# Editing an antibody Fv against a YwqK family antitoxin

Target, from *Mucilaginibacter* sp. PPCGB 2223: MEGVNTIANHNFNGISRHYFESGKIKSIENIADGKANGEVRNFREDGTIEGVQHYVNGAREGRQVVYFETGKIKVDANYKGGQPDGEVKIYNEDGTLFGIKIYKDGQEMSRQKF

Starting Fv: VH: EVQLLESGPELVRLGASVKVSCKASGYTFTDTYIYWVKQSHGKSLEWIGYIFAGLGMTSYNQKFKGKATLTVDKSSSTAFMHLNSLTSEDSAVYYCAREGINGSVGGIPEYWGQGTSVTVSS VL: DIVMTQAAPSVPVTPGESVSISCRSSKSLKSISGKNFLYWFLQRPGQSPQLLIYRASTRFSGVPDRFSGSGSGTAFTLRISKVEAEDVGVYYCMQDLEVPLTFGGGTKLDVK

In silico complex, binder last:
Amino acid sequence: MEGVNTIANHNFNGISRHYFESGKIKSIENIADGKANGEVRNFREDGTIEGVQHYVNGAREGRQVVYFETGKIKVDANYKGGQPDGEVKIYNEDGTLFGIKIYKDGQEMSRQKF
Amino acid sequence: EVQLLESGPELVRLGASVKVSCKASGYTFTDTYIYWVKQSHGKSLEWIGYIFAGLGMTSYNQKFKGKATLTVDKSSSTAFMHLNSLTSEDSAVYYCAREGINGSVGGIPEYWGQGTSVTVSS
Amino acid sequence: DIVMTQAAPSVPVTPGESVSISCRSSKSLKSISGKNFLYWFLQRPGQSPQLLIYRASTRFSGVPDRFSGSGSGTAFTLRISKVEAEDVGVYYCMQDLEVPLTFGGGTKLDVK
Repeated sequence: MEGVNTIANHNFNGISRHYFESGKIKSIENIADGKANGEVRNFREDGTIEGVQHYVNGAREGRQVVYFETGKIKVDANYKGGQPDGEVKIYNEDGTLFGIKIYKDGQEMSRQKF
Repeated sequence: EVQLLESGPELVRLGASVKVSCKASGYTFTDTYIYWVKQSHGKSLEWIGYIFAGLGMTSYNQKFKGKATLTVDKSSSTAFMHLNSLTSEDSAVYYCAREGINGSVGGIPEYWGQGTSVTVSS
Repeated sequence: DIVMTQAAPSVPVTPGESVSISCRSSKSLKSISGKNFLYWFLQRPGQSPQLLIYRASTRFSGVPDRFSGSGSGTAFTLRISKVEAEDVGVYYCMQDLEVPLTFGGGTKLDVK
């Protein structure tokens, strides 16, 4: 069963919750005018946090984080206008930095690997 | 056990489009990048681009920008590659590949699908 | 783009002998940490590529120790000691230090 709090209203403002068929929480989304606006949290079916994204008017904006199943940061990305822009940091499971990629207008321009 | 199962062979007409799928199993799909690689008959391997399943974040080899579009469907653990405006030069085997889980993030394609043959005919 | 060159398109070898396969890059593959981001793959007839060596010299899990990698900077070598019939196929080098990721043209190991 997907999206117990599913909306079809272009003017919806509030929190929308979506669920796996198991009934476990899949996502918690802040909505303004029927679009993602603010923080969105995503979860794996085992309940671990998958990621935290930020949106402005339906497009990813600012910091986007993806987590390992352990809860440690795996990817810490910067978005502008729905596309990666700036640094994307990639971590090993032990928390040490694996690499940094530099994006411009949604395209990887360079990388630095450790 | 990590597996990448690609869609079956495609015979398509000049100027048409094709969508190749790559279904992942045996690991957490959103944790890794999916790489796409082209191999024309009797020739070397060409990197097309990648998509990070966790964020849908893509990057393309400039040679394939505008030709290929990479997407994912998290609910089915499936990556897709869409090729448009097909020409005879697009006839090739197309592989999806996954980076290793244990610290090879953004590194190398360790696990490969079986390949999808695309043949463009007039 | 970093150009990867495998000068020999084919290398004949007799089972039990050793062989070396060369790869050169147009730019140093050494990162700021001193690691060489050079990889070797084998594609057996009718199969997908499989990883043999990463970071120029580290064998991937399950790869026999008759395969070894060496080199640094712009020149790299894959050595196969005591070649076996199952080693037939095309060997590719690859770099991921910079985008786009690039492969060598391949070297076919022709086991007689």

The site lay mostly on the antitoxin's strands, where hydrophobic Val66, Val75, Val88 and Ile90 were accompanied by charged residues such as Arg60, Lys101 and Glu108. The heavy chain covered this face, and the light chain met the C-terminal stretch ending at Phe114.

All structures and binding changes were computed, not measured. Numbering is sequential along each chain; binder residues are marked heavy or light, and unmarked residues belong to the target. Each candidate was compared with the template, the best design so far.

## Heavy Tyr50Phe/light Ser31Pro

Heavy Tyr50, in CDR-H2, hydrogen-bonded to Tyr103 and Glu108, while light Ser31 grazed Lys113. In this binder, the edits reduced predicted binding and were dropped. The phenylalanine lost those bonds and lay against Arg111, and light Ser33 lost its bond to Phe114. Either the missing hydroxyl or a proline-stiffened CDR-L1 could have been responsible.

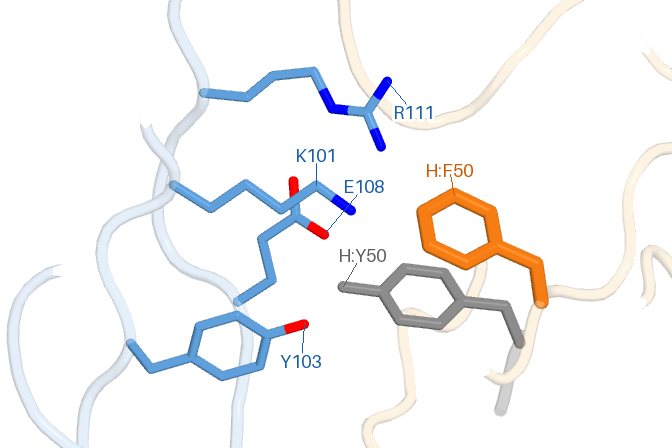
Heavy Tyr50Phe near Lys101, Tyr103, Glu108 and Arg111, with the old side chain gray, the new one orange and target residues blue. Dashes in these pictures mark polar contacts in a single prediction; the text goes by what most predictions agree on, which may be fewer bonds.

## Light Phe37Asn/Arg55Trp

Light Phe37 rested on Lys113, and light Arg55, in CDR-L2, scarcely reached Phe98. Compared with the template, this candidate showed essentially unchanged predicted affinity and was not kept. The asparagine preserved the Lys113 contact and added a hydrogen bond, suggesting that a ring was dispensable there. The tryptophan found no lasting partner.

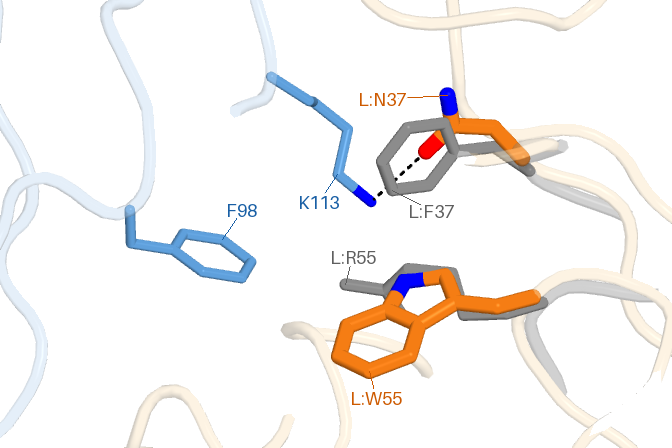
Light Phe37Asn/Arg55Trp with Phe98 and Lys113.

## Heavy Ser104Asp/light Phe37Tyr

Heavy Ser104, in CDR-H3, brushed Phe98, and light Phe37 lay on Lys113. Had these edits been adopted, the target would have been held about equally tightly in the model, so the template stayed. The tyrosine kept the contact and the aspartate met Phe98, but light Lys35 released Phe114, perhaps cancelling any gain.

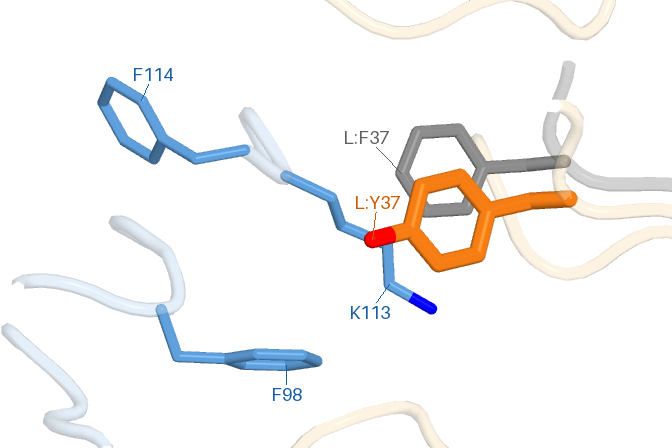
Light Phe37Tyr with Phe98, Lys113 and Phe114.

## Heavy Leu55Ile/light Leu97Ile

Heavy Leu55, in CDR-H2, packed against Gln53, Gln64 and Val66, with a backbone bond to Arg60; light Leu97, in CDR-L3, skimmed Arg111. Tighter binding was computed, and this candidate became the template. Heavy Ile55 lay against Gln53, Arg60 and Tyr79, while light Ile97 remained peripheral. New hydrogen bonds from heavy Thr58 to Tyr103 and heavy Lys65 to Gln107 suggested a subtly reseated interface.

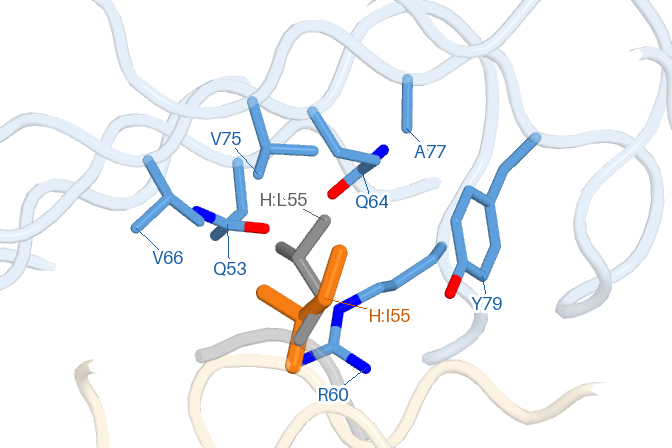
Heavy Leu55Ile among Gln53, Arg60, Gln64, Val66 and Tyr79.

## Heavy Tyr50Trp/Ser59Asn

Heavy Tyr50 now hydrogen-bonded to Lys101, Tyr103 and Glu108, and heavy Ser59 to Glu108. Predicted binding worsened sharply, and the pair was discarded. The tryptophan pressed against Lys101 and Tyr103 without the tyrosine's hydrogen bonds. Since the asparagine gained bonds, including one to Gln107, the bulkier ring without a hydroxyl was the likelier cause.

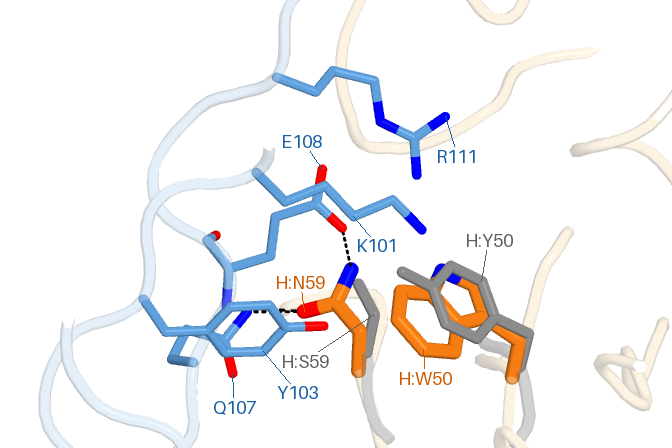
Heavy Tyr50Trp/Ser59Asn with Lys101, Tyr103, Gln107 and Glu108.

## Heavy Val105Lys/light Leu101Gln

In the template, heavy Val105 only grazed Phe98, as light Leu101 did Arg111. The change hurt predicted binding and was rejected. The lysine made no stable contact, and the glutamine stayed marginal. Bonds from heavy Tyr50 to Tyr103 and light Asp96 to Arg111 disappeared, so the harm may have been indirect.

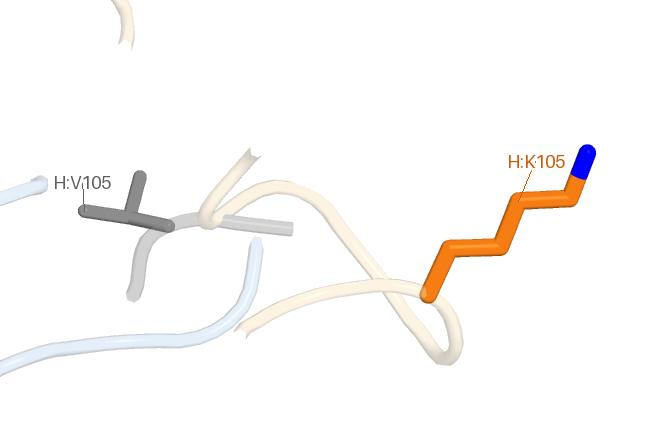
Heavy Val105Lys, with the old binder laid onto the new pose and no target residue near enough to draw.

## Heavy Tyr33Phe/Ile101Leu

Heavy Tyr33, in CDR-H1, lay loosely against Val75, Ile90 and Lys101; heavy Ile101 had no consistent contact. The edits boosted modelled binding and were carried forward. Neither new side chain engaged the target closely, although heavy Tyr50 gained packing on Lys101. Shedding a hydroxyl beside hydrophobic residues may have helped, but the contacts gave no clear explanation.

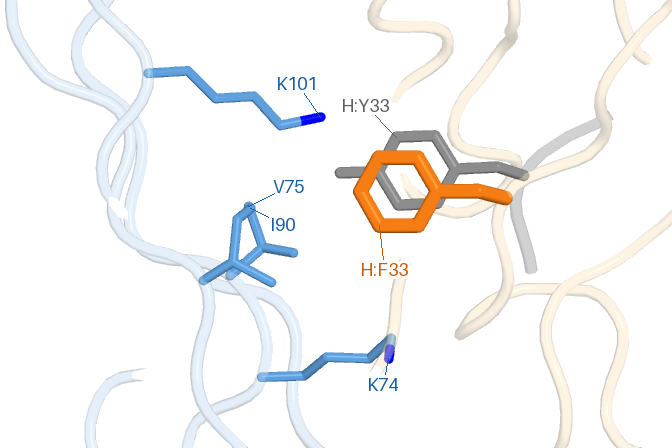
Heavy Tyr33Phe with Lys74, Val75, Ile90 and Lys101.

## Heavy Gly106Phe/light Ser33Thr

Heavy Gly106, in CDR-H3, barely reached Phe98, while light Ser33 touched Phe114 and hydrogen-bonded to its backbone. Relative to the template, the candidate showed a gain in predicted affinity and replaced it. The new ring settled against Phe68, Ile90 and Phe98, and the threonine kept the serine's contacts. Covering this hydrophobic patch probably drove the gain, though the edits were not separated.

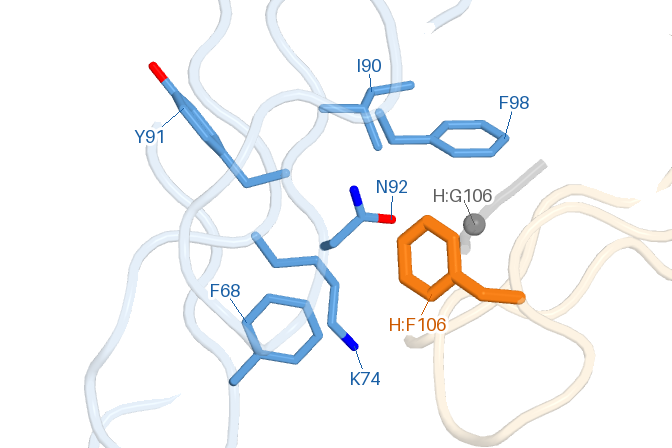
Heavy Gly106Phe with Phe68, Ile90 and Phe98.

## Heavy Asp31Ser/Ile55Leu

Heavy Asp31 formed a salt bridge with Lys74, and heavy Ile55 lay against Gln53, Arg60 and Tyr79. With these edits the target was expected to be held more tightly, and both were adopted. The serine bonded to Lys74 through its backbone, and the restored leucine regained Gln64 and Val66. Removing a charge that had initially sat near Glu69 may also have contributed.

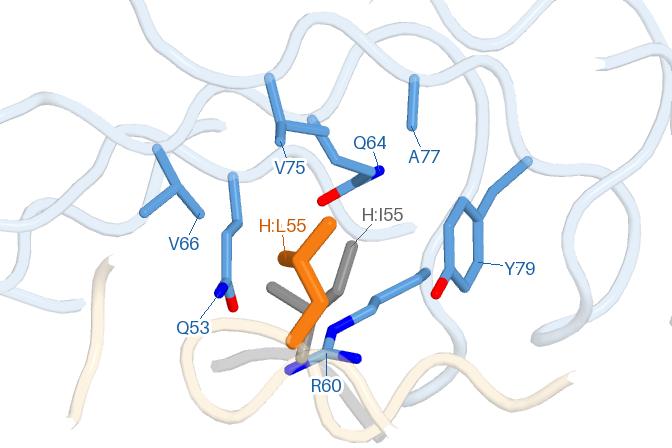
Heavy Ile55Leu among Gln53, Arg60, Gln64, Val66 and Tyr79.

## Heavy Leu55Glu/light Phe37Met

Heavy Leu55 fitted among Gln53, Arg60, Gln64 and Val66, and light Phe37 covered Lys113. Much weaker binding was computed, leaving the template in place. The glutamate formed a salt bridge with Arg60 but lost Gln53 and Gln64, whereas the methionine kept its contact. A carboxylate against Val66 probably cost more in desolvation than the bridge repaid.

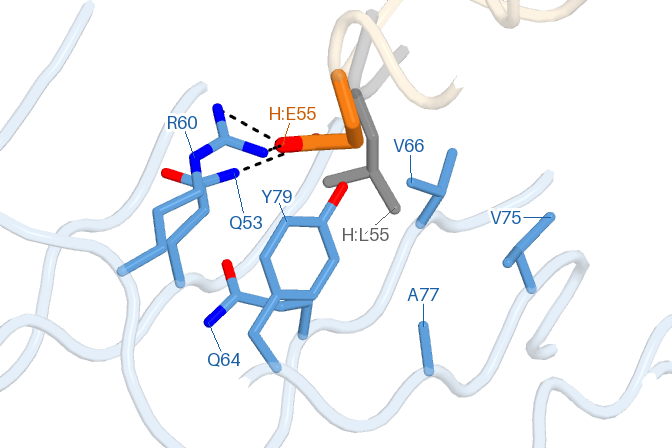
Heavy Leu55Glu with Gln53, Arg60, Gln64 and Val66.

## Heavy Tyr50Arg/light Ile97Ser

Heavy Tyr50 bonded to Lys101, Tyr103 and Glu108; light Ile97 skimmed Arg111. Predicted binding fell steeply, and the edits were set aside. The serine stayed peripheral. The arginine paired with Glu108 but brought positive charge close to Lys101 and Arg111, so repulsion plausibly compounded the loss of the tyrosine's bonds.

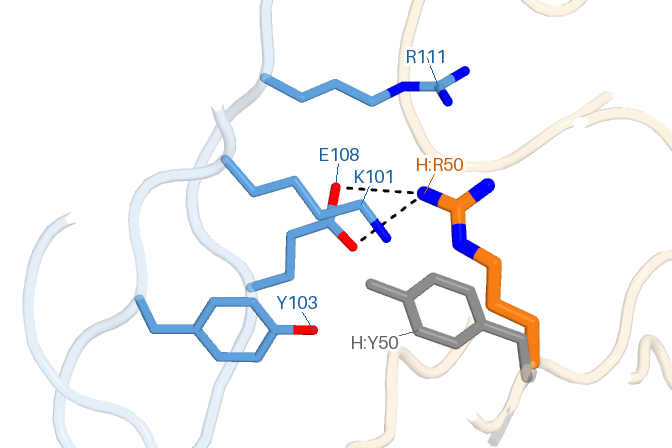
Heavy Tyr50Arg with Lys101, Tyr103, Glu108 and Arg111.

## Heavy Leu55Met/Phe106Tyr

Heavy Leu55 occupied its site between Arg60 and Val66, and heavy Phe106 lay on Phe68 and Phe98. The change was predicted to hurt binding and was not retained. The methionine reached Val65, Val75 and Ala77 but stopped packing on Gln53 and Arg60; the tyrosine added hydrogen bonds to Lys74 and the Tyr91 backbone. These richer contacts did not explain the decline.

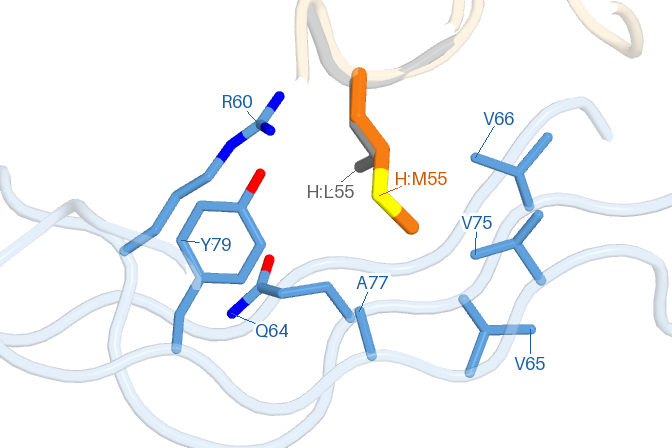
Heavy Leu55Met with Arg60, Gln64, Val65, Val66, Val75 and Ala77.

## Heavy Gly103Ser/light Ile97Leu

Heavy Gly103 brushed Asn92 and Phe98, and light Ile97 brushed Arg111. The edits did not appreciably alter predicted binding, and the template stood. The serine met Asn92, while the leucine remained marginal. Heavy Tyr50 exchanged its Tyr103 bond for one to Arg111, so small gains and losses may have balanced.

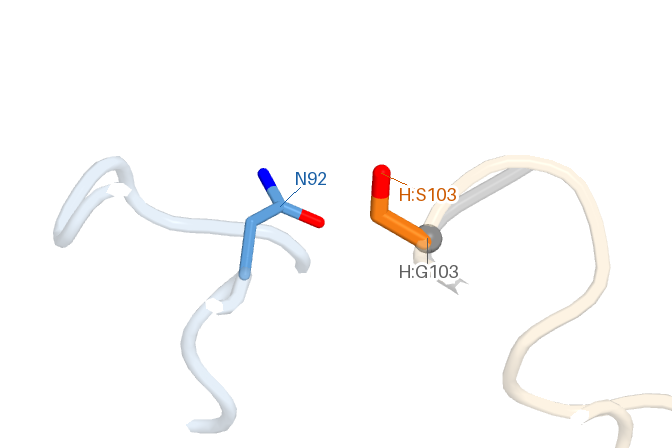
Heavy Gly103Ser beside Asn92.

## Heavy Thr30His/Met57Trp

Heavy Thr30 hydrogen-bonded to Arg44 and touched Glu50; heavy Met57 lay across Pro84, Val88 and Tyr103. Against the template, this candidate showed a large loss of predicted affinity and was abandoned. The histidine bonded to Glu50 instead, and the tryptophan added Val75 and a bond to Tyr103. Heavy Phe33 and heavy Tyr50 both lost packing, suggesting that added bulk displaced them.

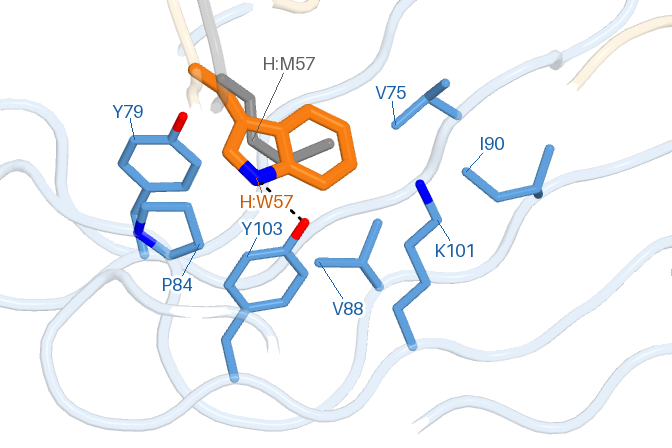
Heavy Met57Trp with Val75, Pro84, Val88 and Tyr103.

## Heavy Phe52Tyr/Gly56Glu

Heavy Phe52 sat on Val66 and Val75, while heavy Gly56 had no regular partner. In the model, adopting these edits would have loosened the hold on the target, so neither was kept. The glutamate formed a salt bridge with Arg60, but the tyrosine lost Val66. A hydroxyl may have suited the valines poorly, or the loop may have needed glycine's flexibility.

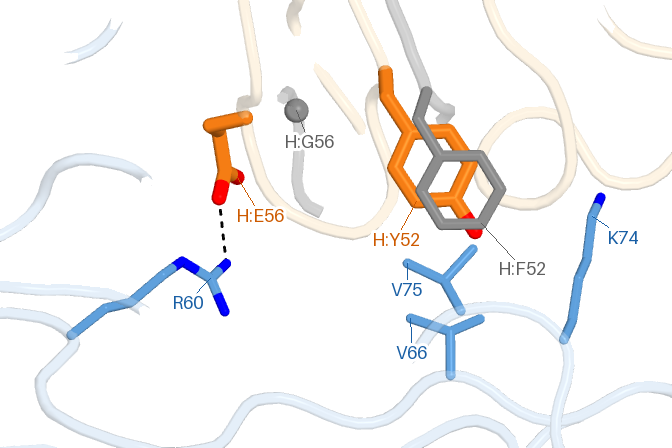
Heavy Phe52Tyr/Gly56Glu with Arg60, Val66, Lys74 and Val75.

## Heavy Leu55Ile/light Ile97Ala

Heavy Leu55 contacted Gln53, Arg60, Gln64 and Val66, and light Ile97 grazed Arg111. Computed binding was about unaltered, and the template was retained. The isoleucine shifted to Arg60 and Tyr79, and the alanine stayed peripheral. Leucine and isoleucine thus appeared broadly interchangeable here, cautioning against crediting either with the earlier gains.

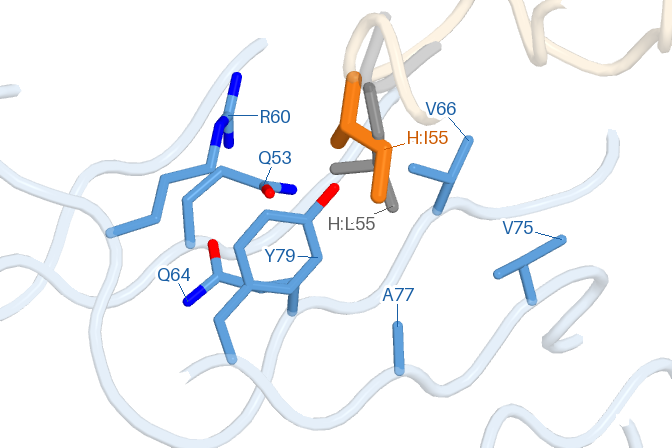
Heavy Leu55Ile with Arg60, Val66 and Tyr79.

## The final design and the target's preferences

The best design carried heavy Asp31Ser/Tyr33Phe/Ile101Leu/Gly106Phe and light Ser33Thr/Leu97Ile, with heavy Leu55 restored. Its interface was confidently modelled, and its predicted binding far exceeded that of the start.

Final Fv: VH: EVQLLESGPELVRLGASVKVSCKASGYTFTSTFIYWVKQSHGKSLEWIGYIFAGLGMTSYNQKFKGKATLTVDKSSSTAFMHLNSLTSEDSAVYYCAREGLNGSVFGIPEYWGQGTSVTVSS VL: DIVMTQAAPSVPVTPGESVSISCRSSKSLKSITGKNFLYWFLQRPGQSPQLLIYRASTRFSGVPDRFSGSGSGTAFTLRISKVEAEDVGVYYCMQDIEVPLTFGGGTKLDVK

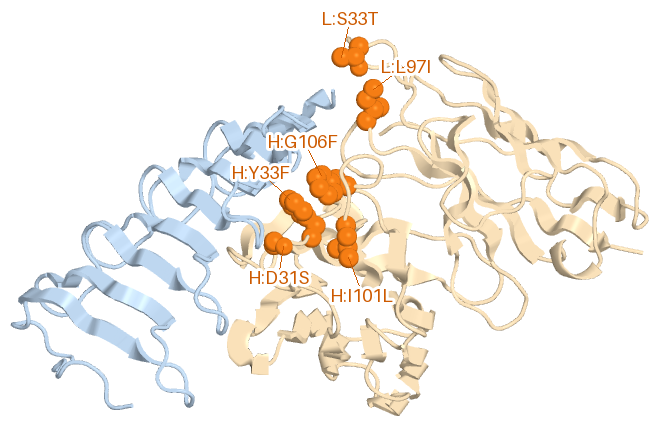
The final complex, with the target pale blue, the binder pale orange and side chains differing from the start as orange spheres.

Although edits were always tested in pairs, the predictions favored a consistent arrangement. Heavy Tyr50 anchored the polar cluster of Lys101, Tyr103 and Glu108, and every candidate replacing it fared worse. The hydrophobic surfaces suited phenylalanines at heavy 33, 52 and 106, leucine or isoleucine at heavy 55, and flexible methionine at heavy 57. Small neutral residues served at heavy 30 and 31.

In the light chain, Thr33 and Lys35 held the Phe114 backbone and Asp96 paired with Lys113, while positions 37 and 97 appeared tolerant. The predictions argued against charge at heavy 50 or 55, tryptophan at heavy 50 or 57, and trading close hydrophobic packing for a salt bridge to Arg60.